# Designing a minibinder against a thioredoxin family protein

An asparagine stands out among the leucines, valines and alanines of a largely helical patch on the target, a thioredoxin family protein from Microbacteriaceae. All structures and outcomes here are computed, so even the believable ones are predictions, not measurements.

Target sequence: MKLLFFASSFCEPCIQTRAVLDQASTLVPALTIAELDAVSHEAEAERAGIRSTPTVIVLDQDDAEVFRAEGVPTLNQVLVALAKAV

Starting binder, 64 residues: NKKEELFVEIMLKLVEKNAKEGDKEALEVLEKIVEDVLKEDDISDEFRRKLKSILRMIKKAKSQ

In silico complex, binder last:
Amino acid sequence: MKLLFFASSFCEPCIQTRAVLDQASTLVPALTIAELDAVSHEAEAERAGIRSTPTVIVLDQDDAEVFRAEGVPTLNQVLVALAKAV
Amino acid sequence: NKKEELFVEIMLKLVEKNAKEGDKEALEVLEKIVEDVLKEDDISDEFRRKLKSILRMIKKAKSQ
Repeated sequence: MKLLFFASSFCEPCIQTRAVLDQASTLVPALTIAELDAVSHEAEAERAGIRSTPTVIVLDQDDAEVFRAEGVPTLNQVLVALAKAV
Repeated sequence: NKKEELFVEIMLKLVEKNAKEGDKEALEVLEKIVEDVLKEDDISDEFRRKLKSILRMIKKAKSQ
């Protein structure tokens, strides 16, 4: 299962989000996280419809989006999304 | 199968975390998710048994 994390520089909520995602990765070793700087990866951010950072997107095995959070997600939200994405 | 095993693993970690924190609203959400998966016709007998065990754990945690 895959998670896209769009972040930017000088973004305090992105630091908090990274901490949540690190916890999720520890609990779910099968999780693959791609952290993308929204400025450096502008094309990817546009294709994903990113309006702000942080934005977290969970994809299922068919690369269909099953969860999106704008802002800092909770660990519960991330883990529930991962369970649904299996 | 590997997908069923991963689902059980994630759900057990969610139930354990939320039971420890006393988050009954989160436990209700988890209960609904497990109940919905149990309605599926094509899940293995082993998976069904594990899901029912998880459901019992959730119900116990909600009553504490």

The binder's first helix supplies most of the starting interface. Its Leu6, Phe7, Ile10 and Leu14 cover mostly nonpolar surface, Lys13 hydrogen-bonds to the backbone of target Leu27, and Lys17 and Asn18 hydrogen-bond to target Asn76. From the second helix, Ile33 meets target Val80 and Lys84.

Each mutant is made from, and compared with, the parent sequence, meaning the best design so far. All edits are in the binder, and they carry forward only when a mutant is superior.

## 1. Positions 18 and 23

What happens with glutamine in place of Asn18 and asparagine in place of Asp23?

Result: The mutant is far inferior by the score. In the parent sequence, Asn18 hydrogen-bonds to target Asn76, which the loop residue Asp23 just grazes. The mutant has no reliable placement on the target. Glutamine's extra carbon may misalign the hydrogen bond, or the loop may miss its charge.

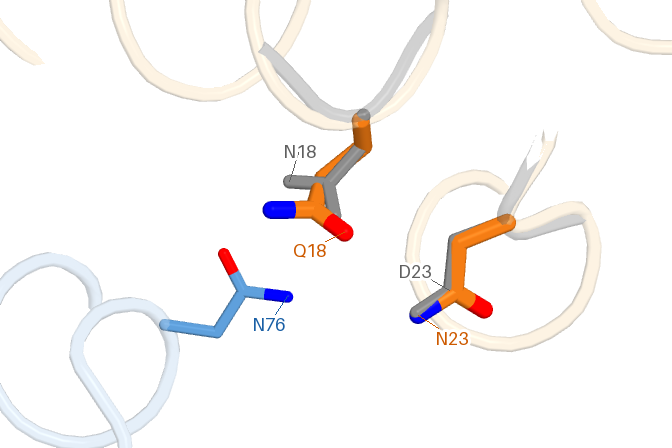
Glutamine in place of Asn18 and asparagine in place of Asp23 are overlaid on the parent pose, with old side chains gray, new ones orange and target Asn76 blue. Throughout, dashed lines are the polar contacts of just the one model drawn; some don't hold up in repeat predictions, and the text doesn't count them.

## 2. Position 3

Does arginine in place of Lys3 make a difference?

Result: The two designs are about level by the score, so lysine stays. At the start of the first helix, Lys3 only brushes target Gln61 and Val86, whereas arginine rests against both. The charge is unchanged, and the added contact brings no evident gain.

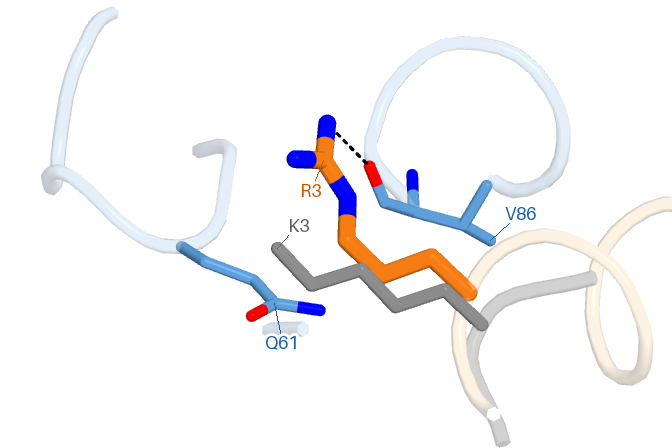
Arginine in place of Lys3 appears beside target Gln61 and Val86.

## 3. Positions 6 and 20

How does the binder fare with threonine in place of Leu6 and alanine in place of Lys20?

Result: By the score, it is greatly inferior. Leu6 lies against target Met1, Ala30 and Val86, while Lys20, at the other end of the helix, has no lasting contact. The mutant's position is uncertain. Shorter, more polar threonine probably covers this surface poorly, though the edits are not tested apart.

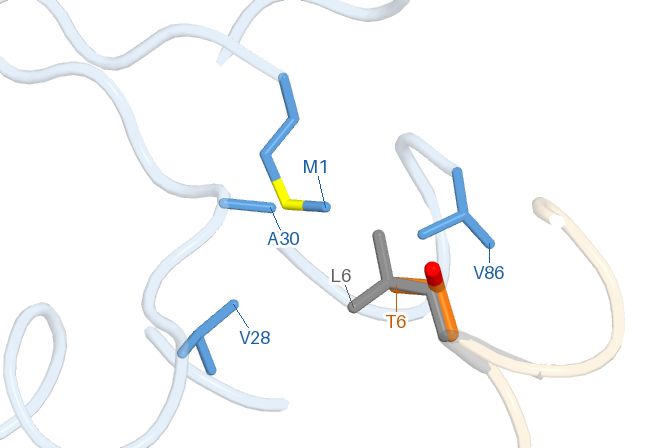
Threonine in place of Leu6 is set on the parent pose near target Met1, Ala30 and Val86.

## 4. Positions 6 and 10

What follows from methionine in place of Leu6 and valine in place of Ile10?

Result: This pair is inferior by a wide margin. Binder Ile10, one turn along from Leu6, fits against target Val28, Leu82 and Ala83. Both edits keep nonpolar character, yet no dependable complex is predicted. Shape may matter, since valine has less reach and methionine is more flexible.

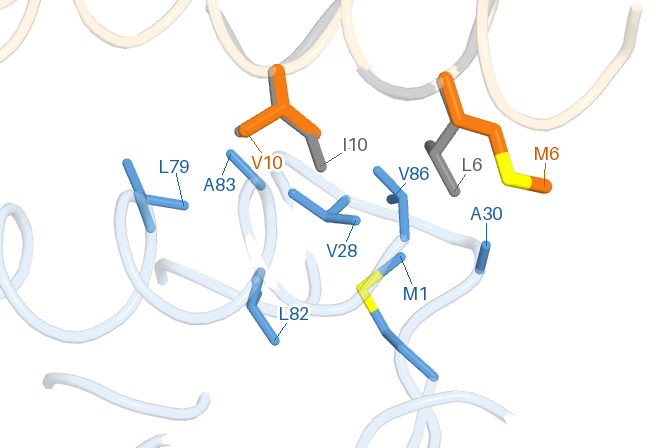
Methionine in place of Leu6 and valine in place of Ile10 are overlaid near target Met1, Val28, Leu82 and Ala83.

## 5. Position 17

What is the effect of isoleucine in place of Lys17?

Result: The mutant is superior by the score and becomes the parent sequence. Lys17 leans on target Leu75 and hydrogen-bonds to target Asn76. Isoleucine only skims target Leu27, Leu75, Asn76 and Leu79, while binder Ile10 gains contact with target Leu79. A compact nonpolar side chain may suit these leucines better than a charged one, even at the cost of a hydrogen bond.

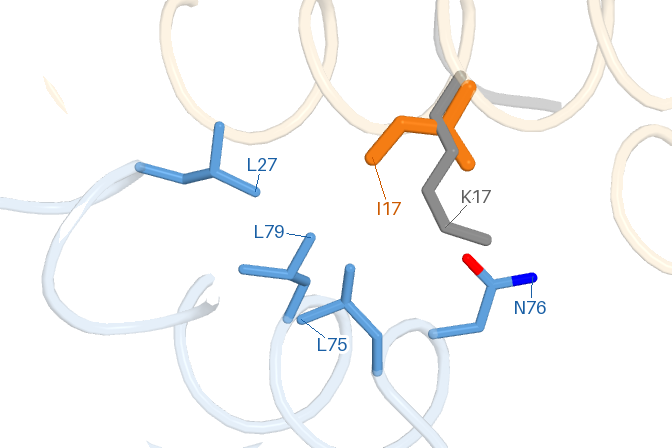
Isoleucine in place of Lys17 is shown with target Leu27, Leu75, Asn76 and Leu79.

## 6. Positions 13 and 26

What comes of methionine in place of Lys13 and histidine in place of Ala26?

Result: Against the new parent sequence, the mutant is far inferior. Methionine rests on target Leu27 as lysine does, and histidine, on the second helix, presses against target Asn76, which alanine scarcely reaches. These contacts do not explain the loss.

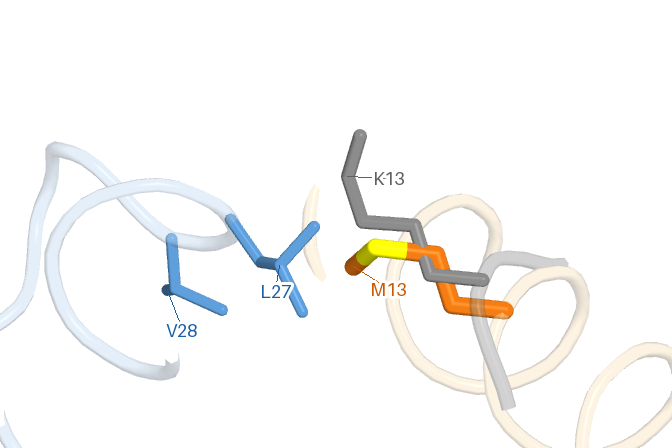
Methionine in place of Lys13 appears with target Leu27 and Val28.

## 7. Positions 6 and 14

How do tyrosine in place of Leu6 and isoleucine in place of Leu14 perform?

Result: The score marks this mutant as much inferior. In the parent sequence, Leu6 contacts target Met1 and Val86, and Leu14 sits against target Asn76, Leu79 and Val80. No trustworthy arrangement emerges after the edits. Tyrosine may be too bulky, or isoleucine, which branches nearer the backbone, may fit badly.

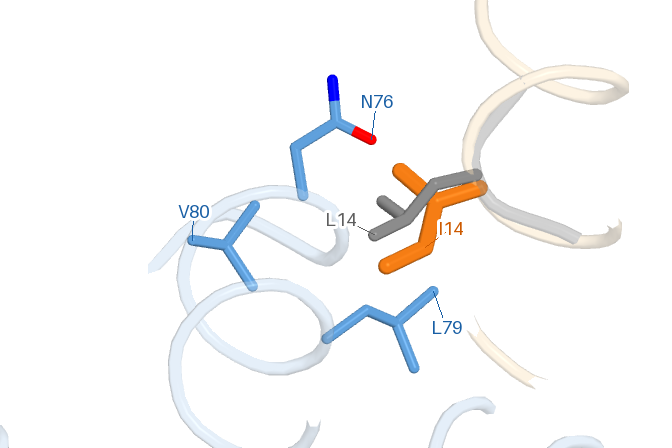
Isoleucine in place of Leu14 is laid on the parent pose beside target Asn76, Leu79 and Val80.

## 8. Positions 10 and 30

What happens with phenylalanine in place of Ile10 and tryptophan in place of Leu30?

Result: The design is sharply inferior by the score. Ile10 nestles among target Val28, Leu79, Leu82 and Ala83, while Leu30, on the second helix, grazes target Val80. The mutant cannot be placed with confidence. Either large ring could crowd the interface.

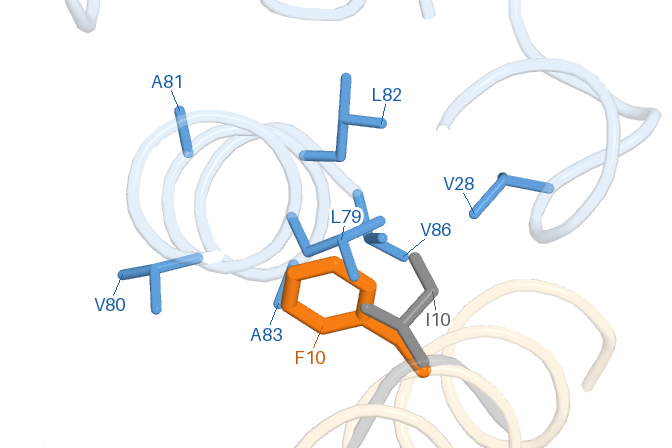
Phenylalanine in place of Ile10 is overlaid among target Val28, Leu79, Leu82 and Ala83.

## 9. Positions 14 and 17

Where do phenylalanine in place of Leu14 and threonine in place of Ile17 leave the design?

Result: They leave it far inferior by the score. Leu14's fit against target Asn76, Leu79 and Val80, along with Ile17's light contacts nearby, gives way to an uncertain complex. The ring may be too large, or threonine too polar for the surrounding target leucines.

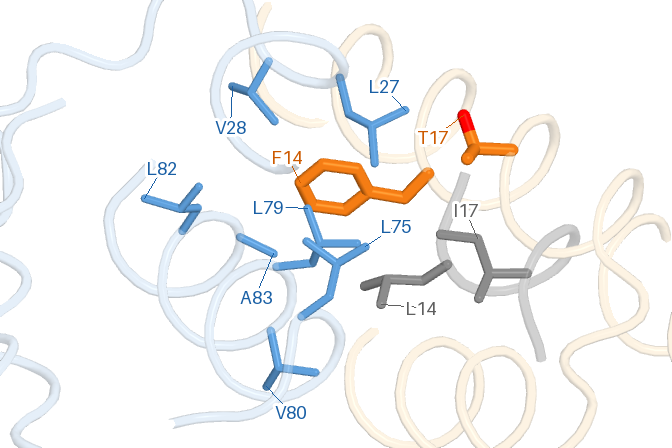
Phenylalanine in place of Leu14 and threonine in place of Ile17 appear with target Leu27, Leu75, Leu79 and Val80.

## 10. Position 10

What does glutamine in place of Ile10 do?

Result: This edit alone makes the design greatly inferior. Isoleucine's partners, target Val28, Leu79, Leu82 and Ala83, are all nonpolar, and with glutamine no convincing binding mode is predicted. The likely cause is that its amide would give up water without finding a side chain to hydrogen-bond with.

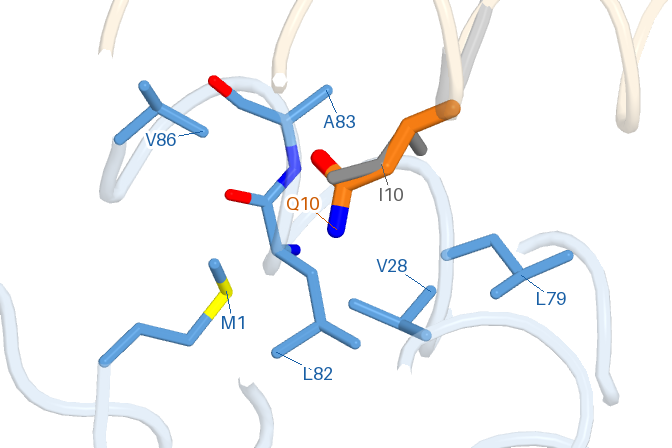
Glutamine in place of Ile10 is set on the parent pose amid target Val28, Leu79, Leu82 and Ala83.

## 11. Positions 7 and 10

How does the binder respond to aspartate in place of Phe7 and threonine in place of Ile10?

Result: By the score, the mutant is far inferior. Both original side chains contact target Ala83, with Ile10 also reaching the nonpolar residues around it. The mutant's placement is unreliable. Adding a charge and a hydroxyl probably disfavors burial of this helix face, although neither edit can be singled out.

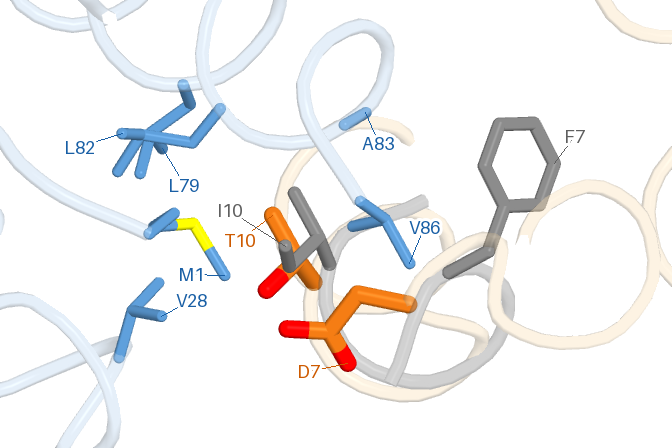
Aspartate in place of Phe7 and threonine in place of Ile10 are overlaid near target Val28, Leu82, Ala83 and Val86.

## 12. Positions 17 and 18

What follows from leucine in place of both Ile17 and Asn18?

Result: The mutant is inferior by a large margin. Ile17 lightly touches the target's leucines and Asn18 hydrogen-bonds to target Asn76, but the edited binder has no well-defined position. Leucine's side chain cannot form that bond, which may explain the loss, though the new shape at position 17 could contribute.

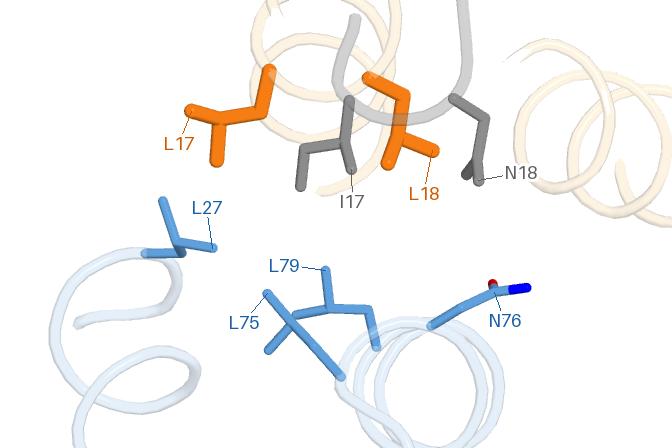
Leucines in place of Ile17 and Asn18 are drawn with target Leu27, Leu75, Asn76 and Leu79.

## 13. Position 14

What is the effect of lysine in place of Leu14?

Result: Lysine is far inferior by the score. Leucine covers target Asn76, Leu79 and Val80, whereas the mutant yields no credible complex. A charged amine is probably costly to bury on this mostly nonpolar stretch, where none of those partners offers an opposite charge.

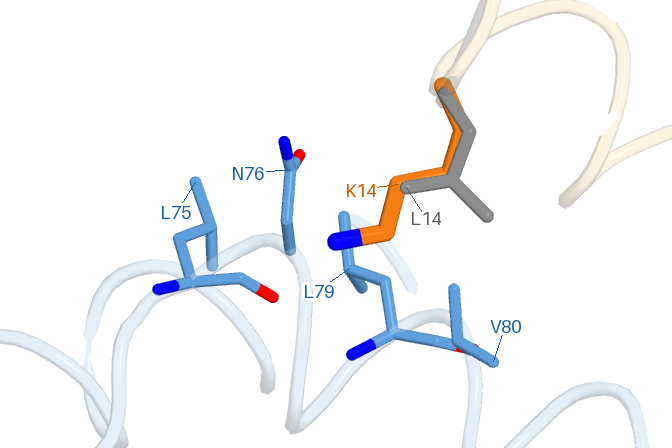
Lysine in place of Leu14 is laid on the parent pose near target Asn76, Leu79 and Val80.

## 14. Position 23

Does leucine in place of Asp23 change anything?

Result: The mutant is much inferior by the score. Neither side chain keeps a steady hold on the target from this loop, so contacts offer no explanation. Aspartate often stabilizes turns and helix starts, and it may support the binder's own fold here.

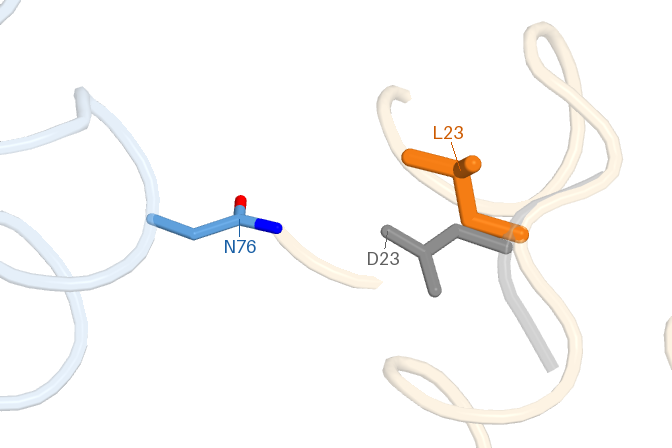
Leucine in place of Asp23 is shown with target Asn76.

## 15. Positions 9 and 14

What comes of lysine in place of Glu9 and valine in place of Leu14?

Result: Together they are greatly inferior to the parent sequence. Glu9, on the first helix, only brushes target Leu27, while Leu14 is seated against target Asn76, Leu79 and Val80. The new contacts are too uncertain to read. Valine may fall short of that surface, but the charge reversal could also matter.

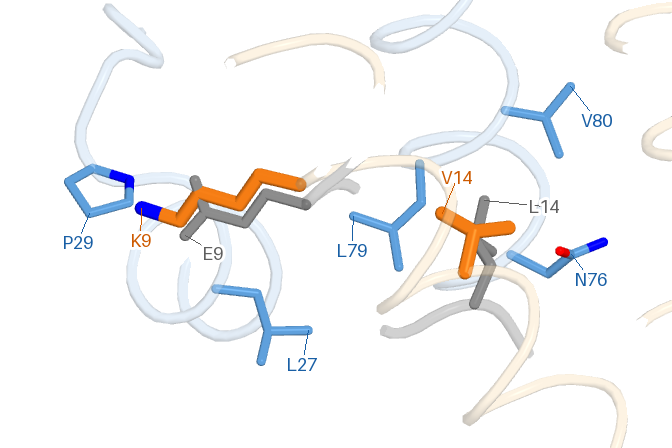
Lysine in place of Glu9 and valine in place of Leu14 appear with target Leu27, Asn76, Leu79 and Val80.

## 16. Positions 7 and 14

How do valine in place of Phe7 and isoleucine in place of Leu14 fare?

Result: The score rates the mutant far inferior. Phe7 rests on target Ala83 and Leu14 on target Asn76, Leu79 and Val80, and no reliable arrangement survives their replacement. Both new residues branch next to the backbone, which may alter the fit or weaken the helix.

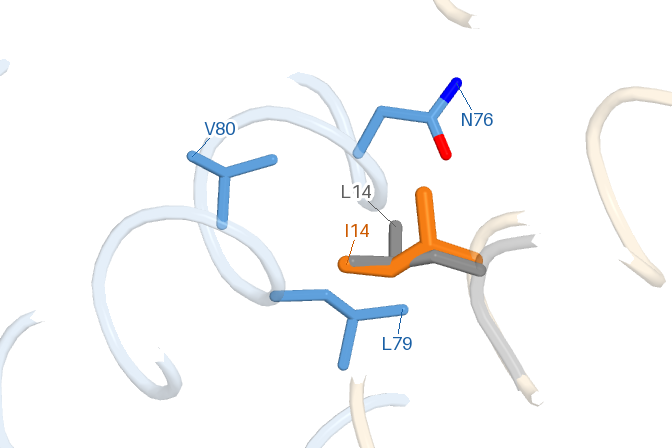
Isoleucine in place of Leu14 is drawn beside target Asn76, Leu79 and Val80.

## 17. Positions 11 and 26

What happens with leucine in place of Met11 and methionine in place of Ala26?

Result: This mutant is superior by the score, and both edits are kept. On the first helix, position 11 loses its faint touch on target Ala83. On the second, methionine settles against target Asn76, which alanine only grazes. That contact may help, but histidine also makes it in mutant 6, so methionine's flexibility or the edit at position 11 could matter too.

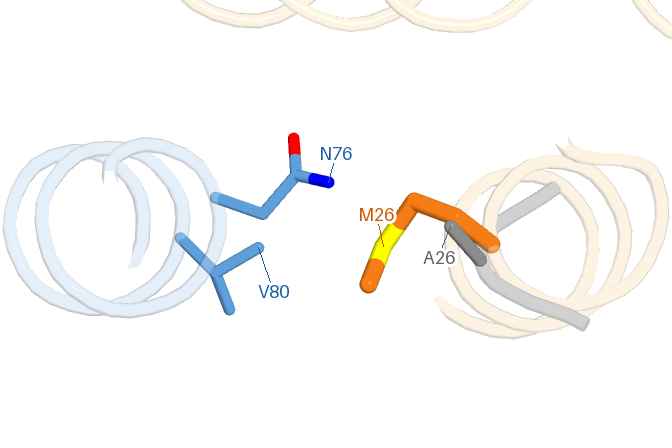
Methionine in place of Ala26 appears with target Asn76 and Val80.

## What this target wants from a binder

The best design is mutant 17, which carries leucine in place of Met11, isoleucine in place of Lys17 and methionine in place of Ala26. It is far superior to the start by the score, and its interface is predicted with confidence.

Final sequence: NKKEELFVEILLKLVEINAKEGDKEMLEVLEKIVEDVLKEDDISDEFRRKLKSILRMIKKAKSQ

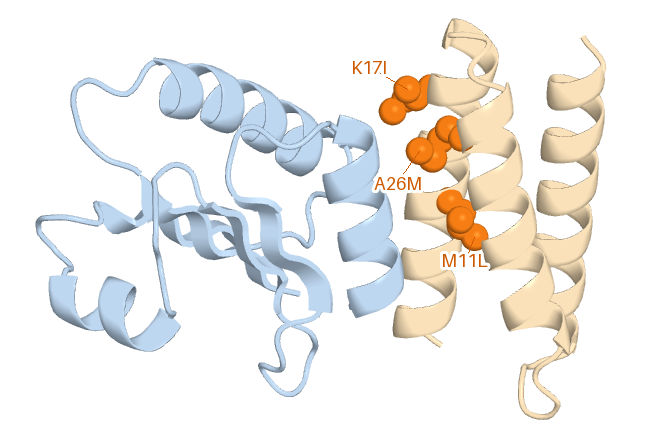
The whole final complex shows the target in pale blue, the binder in pale orange and the side chains that differ from the start as orange spheres.

The predictions favor a nonpolar stripe along the binder's first helix. Leu6 covers target Met1, Ala30 and Val86, and Phe7 meets target Ala83. Ile10 fits among target Met1, Val28, Leu79, Leu82 and Ala83, and Leu14 lies on target Asn76, Leu79 and Val80. At the edges, the long side chains of Lys3 and Lys13 rest on target Val86 and Leu27, respectively.

Around target Asn76, the favored binder keeps a hydrogen bond from Asn18, with nonpolar isoleucine at 17 and methionine at 26. Of the retained edits, only the one at 17 shows its benefit in isolation.

The predictions most directly disfavor polar glutamine at binder position 10, charged lysine at 14 and leucine in place of the loop's Asp23. Paired edits also suggest avoiding changes of size or branching at 6, 7, 10 and 14, where the target appears to want a particular shape as well as a nonpolar side chain.